Side-chain replacements in a nanobody designed against YflN

The target was the putative metallo-hydrolase YflN from Bacillota, possibly one domain of it: MKNTDTTLNFKMLTLEHNPFGASAAIYPTLLWDDNGATLVDVGYPGQLKELTTAVEQAGVWLKQIRRIVFTHQDWDHIGNVSDLQDALGNEAEIYTHANERDYIEGVVPYIKMTPQRIEARIQSLPENIREQAAALFANIPTVHVHKTFQDKDVLPFHDGVQVIHTPGHTPGHICLYLRNHRMLIAGDQLRIQDEILVGPAPEHTADMRSALESLRKLQDYDIDYVICYHGGLYGPQASVRIAQLVAEAAS

The starting binder was a nanobody (VHH) of 121 residues: QVQLVETGGGLVQPGGSLRLSCTASGFTSDGLDSHWVRQAPGKGLEWLSSINQSGTKRSYADSVKGRFTISRDNAKNTLYLQMNSLQPDDTAVYFCARFDPDFSFFDADYWGQGTQVTVSS

The site included a hydrophobic region around target Phe20, Leu125 and Ile129, and a more polar one around Arg191, Asp194, His204 and His230. The binder met it with CDR3, CDR2 and several framework residues. Numbering is sequential along each chain and follows no antibody scheme. All structures and binding outcomes here were predicted by computer, not measured. Each trial was made on, and compared with, the best design so far, called the working design.

Trial 1 made the CDR3 replacements D100I/F103W/D109S, which were predicted to be tolerated, leaving the working design unchanged. Ile100 gave up a salt bridge to target Arg191, while Trp103 kept the packing against target His204 and His230 and added a hydrogen bond to the latter. Ser109 retained a backbone hydrogen bond to target Arg121. Loss and gain may have balanced, although the pose also shifted.

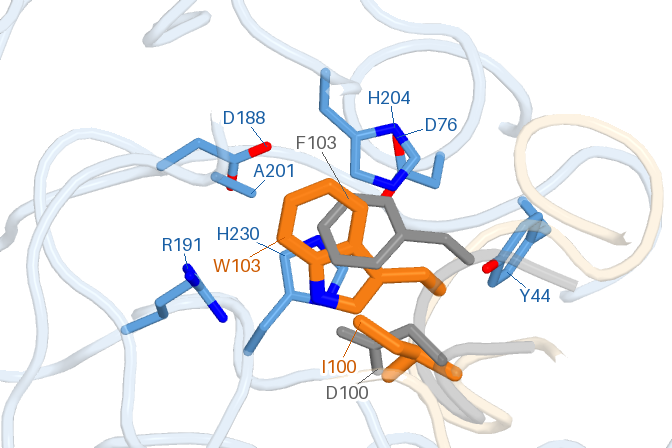
F103W and D100I are shown near target Arg191, His204 and His230, with old side chains gray, new ones orange and target residues blue. Dashes in these pictures mark polar contacts in a single prediction; the text follows the consensus of the predictions, so the two can differ.

In trial 2, F103Y/F106K in CDR3 left predicted binding about level and was not kept. Tyr103 left the two target histidines and only grazed Tyr44. Lys106 traded packing on target Trp75 and Phe137 for salt bridges to Asp74, Asp76 and Asp188. This acidic cluster appeared able to accommodate a positive charge, perhaps offsetting the lost aromatic contacts.

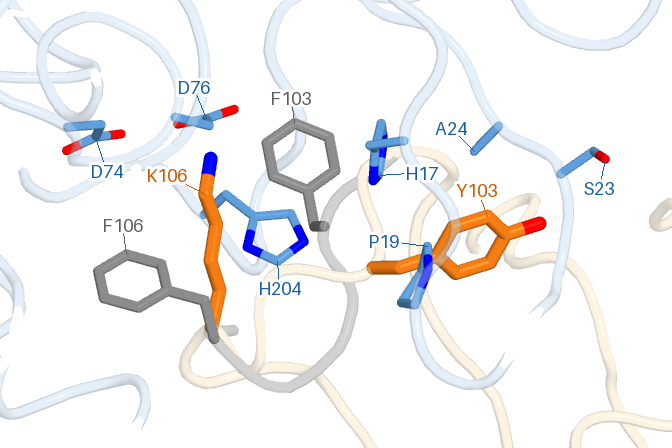
F106K and F103Y are shown with target Asp74, Asp76 and His204.

Trial 3, N52Y/D102Y, was predicted to be damaging and was discarded. Asn52 in CDR2 had hydrogen-bonded to target Asp194, and Asp102 in CDR3 had rested against target His230. The variant could not be placed reliably, so a poor fit of the larger rings remained conjecture.

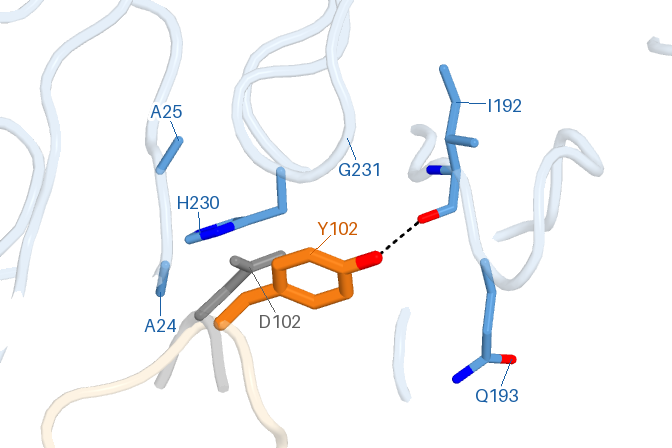
D102Y is shown with target Ala24, Gln193 and His230.

The L32F/F103Y pair of trial 4 was predicted to be neutral and was not adopted. In CDR1, Phe32 reached target Glu203, whereas leucine had made no lasting contact. Tyr103 lay against target His204 and His230 as phenylalanine had, suggesting that its hydroxyl added little.

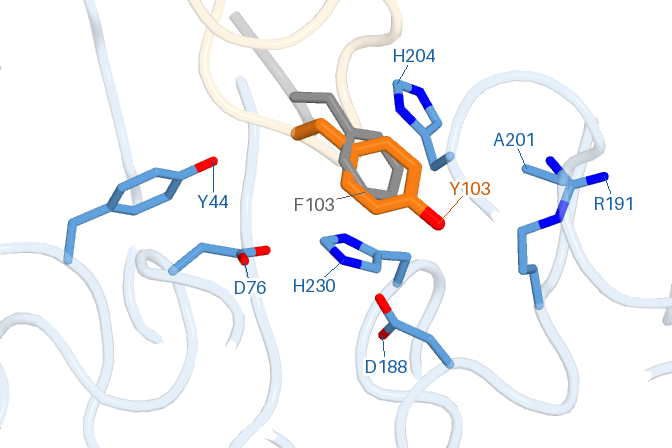
F103Y is shown with target Asp188, His204 and His230.

Trial 5 introduced P101M/D102I in CDR3, which was predicted to diminish binding and was dropped. Pro101 had lightly touched target His17 and Ala24, and Asp102 had packed against target His230. No dependable pose emerged to explain the result, although it shared the removal of Asp102 with trial 3.

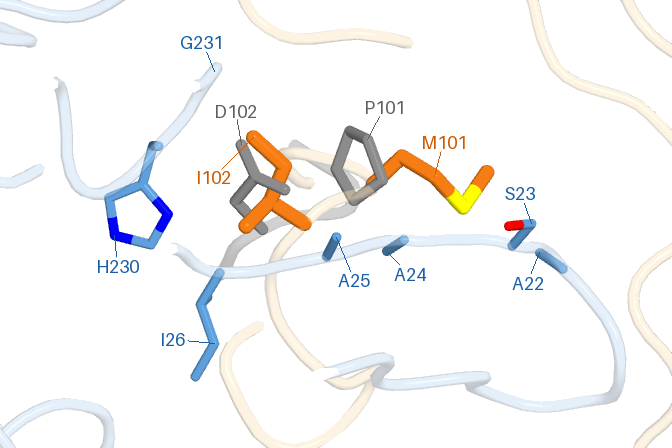
D102I and P101M are shown with target Ala22, Ala24 and His230.

Trial 6 introduced P101L/S104F/A108T in CDR3, which was predicted to boost binding and became the working design. All three original residues had made only glancing contacts. Leu101 now packed against target Pro19, Ala22 and Ala24, Phe104 against target Pro19 and Phe20, and Thr108 against target Glu203. Binder Phe106 also exchanged target Phe137 for His204. Covering the nonpolar loop around target Phe20 with larger hydrophobic side chains plausibly helped, but no replacement was tested alone.

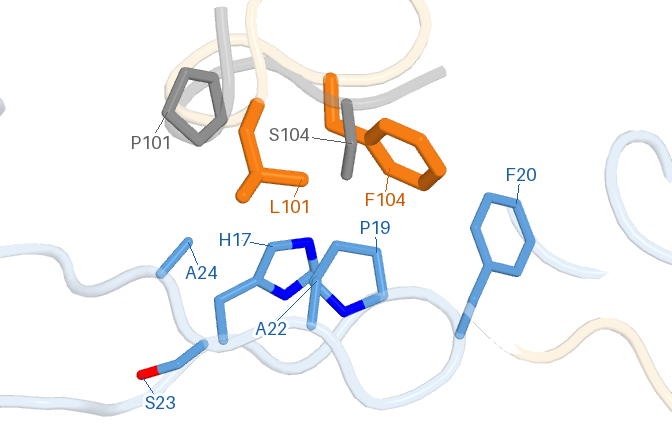
S104F and P101L are shown with target Pro19, Phe20, Ala22 and Ala24.

In trial 7, F103Y/D109S was predicted to be tolerated without benefit, and the working design stood. Tyr103 preserved the packing against both target histidines. Asp109, which by now formed a salt bridge with target Arg121, gave way to a serine that hydrogen-bonded to target Ser124. One polar contact may have substituted for the other.

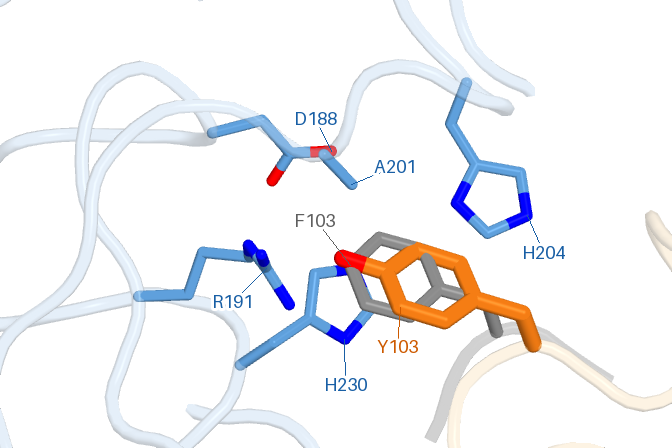
F103Y is shown with target Arg191, His204 and His230.

Trial 8, S54G/L101P/F104S, was predicted to diminish binding and was set aside. Position 54 in CDR2 had no persistent contact in either form. Restoring Pro101 and Ser104 removed the packing of these positions on the target loop from Pro19 to Ala24, and framework Trp47 stopped packing against target Phe20. Since Thr108 remained, the result supported a role for Leu101, Phe104 or both, though an effect of the glycine could not be excluded.

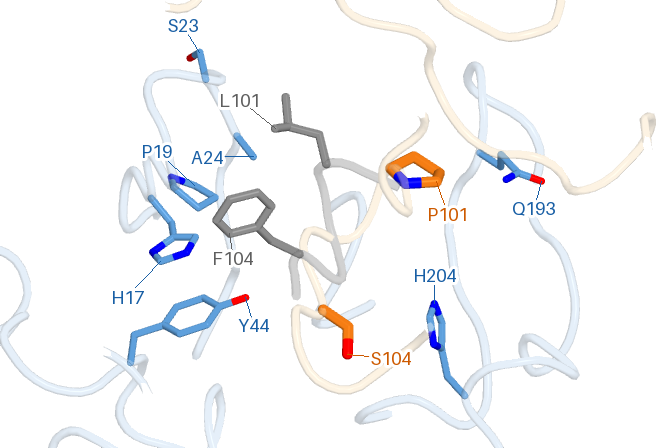
L101P and F104S are shown with target Pro19, Ala24 and Tyr44.

For trial 9, Q53W/F103R was predicted to be advantageous and was carried forward. Trp53 in CDR2 packed against and hydrogen-bonded to target Gln193, where the original glutamine had no stable partner. Arg103 kept the packing on target His204 and His230, hydrogen-bonded to both, and formed a salt bridge with Asp188, despite lying near the target's positive Lys112. A long side chain with a charged tip seemed to suit this polar pocket, although its contribution could not be separated from that of Trp53. Binder Asp100 and Asp102 also gained hydrogen bonds to target His204 and His230, respectively.

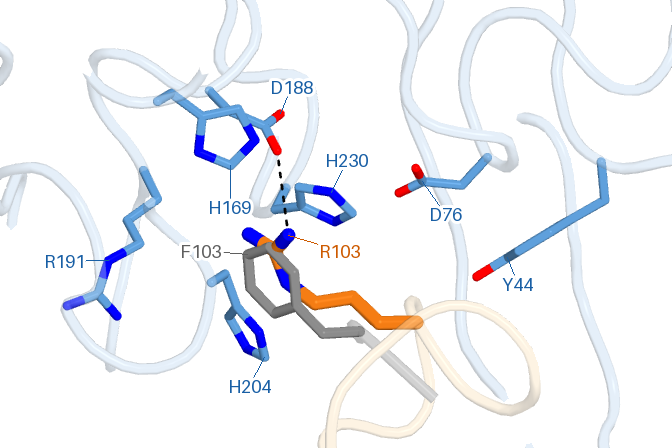
F103R is shown with target Asp188, His204 and His230.

In trial 10, D102G/R103Y was predicted to be damaging and was not retained. Gly102 kept a backbone hydrogen bond to target Tyr44 but lost its hold on His230. Tyr103 still packed against the target histidines, without arginine's hydrogen bonds or its salt bridge to target Asp188. Packing alone apparently could not replace this polar network, and glycine may also have loosened the loop.

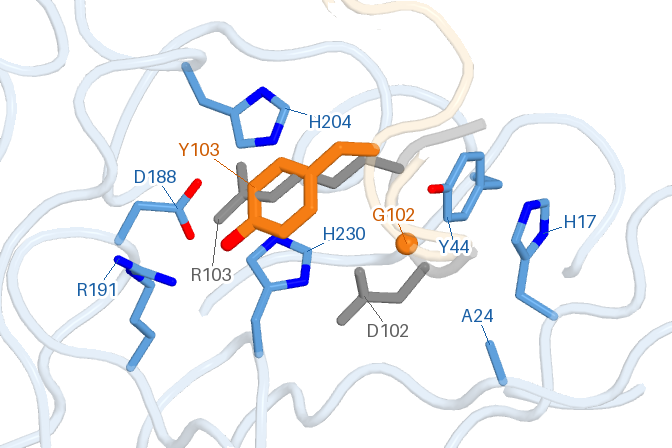
R103Y and D102G are shown with target Tyr44, Asp188, His204 and His230.

Trial 11 made D102W/F106W, which was predicted to diminish binding sharply and was rejected. Trp102 packed against target Ala24 and His230 but lost the hydrogen bond to His230. Position 106 moved from target Tyr44, Pro45 and Leu136 to Asp74, Lys112 and Met113, keeping Trp75, and binder Arg103 lost its hydrogen bond to target His204. Two bulky rings may have distorted CDR3, but the contacts, which included new salt bridges from Arg103, did not explain the size of the decline.

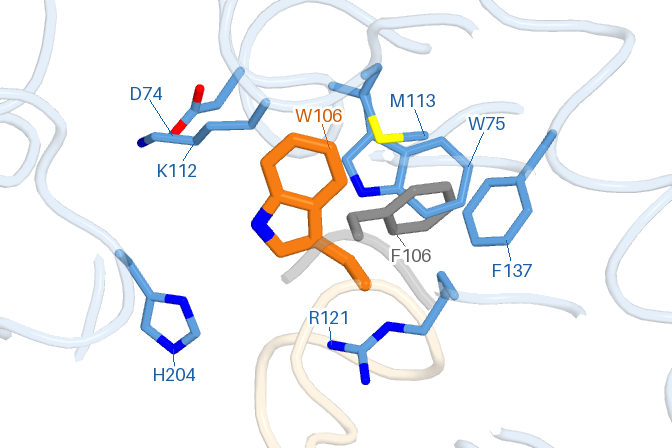
F106W is shown with target Asp74, Trp75, Lys112 and Met113.

With R103Y/D109S, trial 12 was predicted to be damaging, so the working design was kept. Position 109 only brushed target Ser124 and Leu125 before and after. Tyr103 retained the histidine packing and a hydrogen bond to target His230, but lost the salt bridge to Asp188 and the hydrogen bond to His204. Because D109S had been tolerated in earlier combinations, removal of Arg103 was the likelier cause.

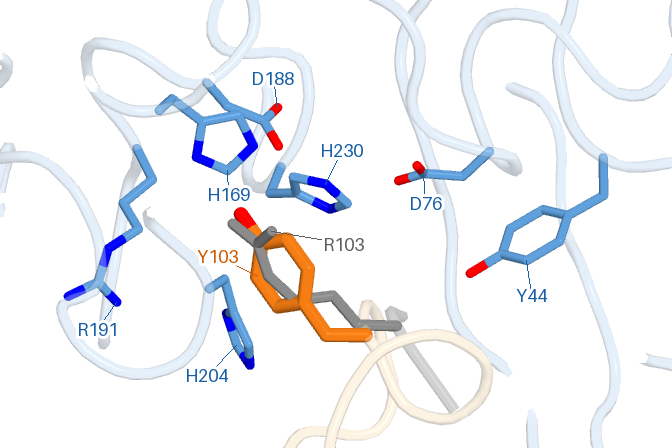
R103Y is shown with target Asp188, His204 and His230.

Trial 13, K57R/D107L, was predicted to boost binding and entered the working design. In CDR2, Arg57 formed a salt bridge with target Asp194, which lysine had scarcely reached. In CDR3, Asp107 had paired with target Lys112 and hydrogen-bonded to His204, but sat close to the like-charged Asp74. Leu107 instead packed against target Lys112, Met113 and Phe137, with a backbone hydrogen bond to Arg121. Relief of repulsion, added hydrophobic contact and the new salt bridge could each have contributed.

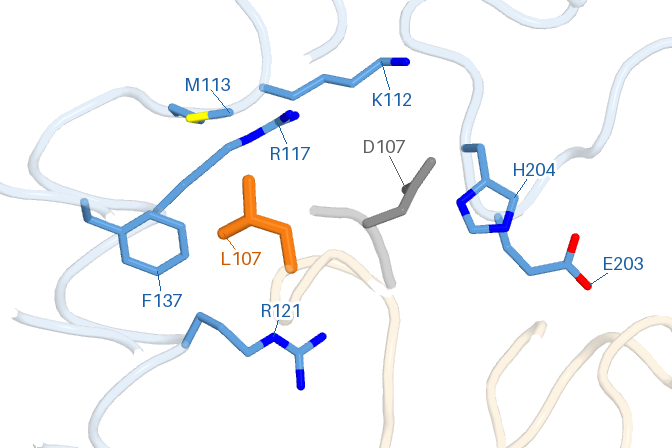
D107L is shown with target Lys112, Met113, Arg121 and Phe137.

In trial 14, S29M/N52D/D100G, spanning all three CDRs, was predicted to be severely damaging and was discarded. Binder Ser29, Asn52 and Asp100 had hydrogen-bonded to target Glu203, Asp194 and His204, respectively. Those bonds may have been lost, and Asp52 may have been repelled by target Asp194, but the variant's pose was too uncertain to tell.

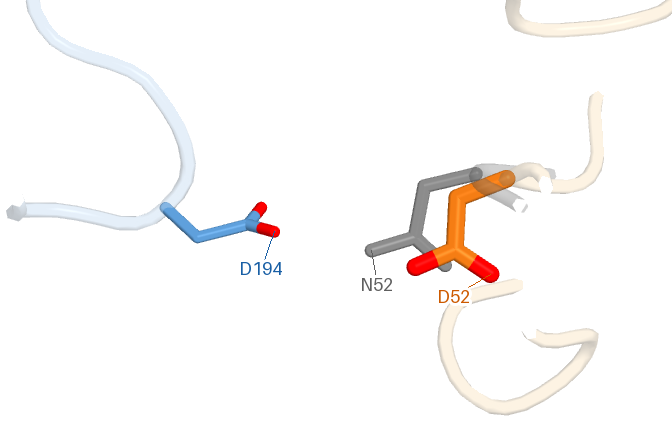
N52D is shown with target Asp194.

The best design overall came from trial 13 and carried Q53W/K57R/P101L/F103R/S104F/D107L/A108T. Its interface was modelled with confidence, and it was predicted to bind far better than the starting nanobody. Its sequence was: QVQLVETGGGLVQPGGSLRLSCTASGFTSDGLDSHWVRQAPGKGLEWLSSINWSGTRRSYADSVKGRFTISRDNAKNTLYLQMNSLQPDDTAVYFCARFDLDRFFFLTDYWGQGTQVTVSS

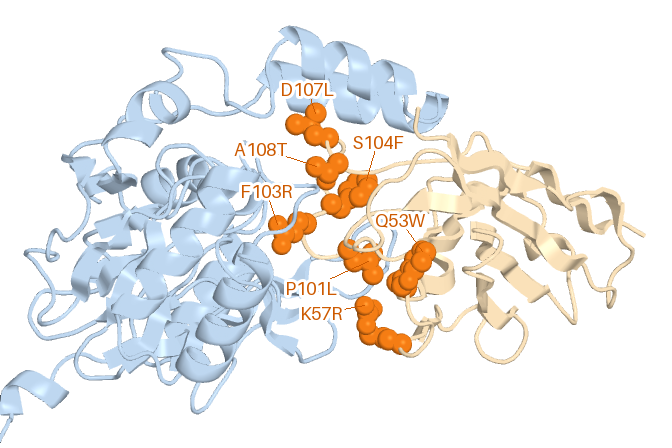
The final complex is shown with the target pale blue, the binder pale orange and the side chains that differ from the start as orange spheres.

Taken together, the predictions favored a binder that matched the target's nonpolar surfaces with hydrophobic side chains. Framework Leu45, Trp47, Phe95 and Trp111 covered the region around target Phe20, Pro126 and Ile129. In CDR3, Leu101 and Phe104 met the target loop from Pro19 to Ala22, while Phe105, Phe106 and Leu107 covered the surface around target Trp75, Met113 and Phe137.

At the polar part of the site, the predictions favored arginine at binder position 103, reaching target Asp188, and aspartate at 102, hydrogen-bonded to target His230. They also favored a design with the donors Asn52 and Arg57 facing target Asp194. Binder position 109 appeared permissive, and the role of Trp53 was uncertain because its contact did not persist in the final model. The changes to avoid, all inferred from combined replacements, were removing Asp102 or Asn52, exchanging Arg103 for tyrosine, returning positions 101 and 104 to proline and serine, and placing tryptophans at both 102 and 106.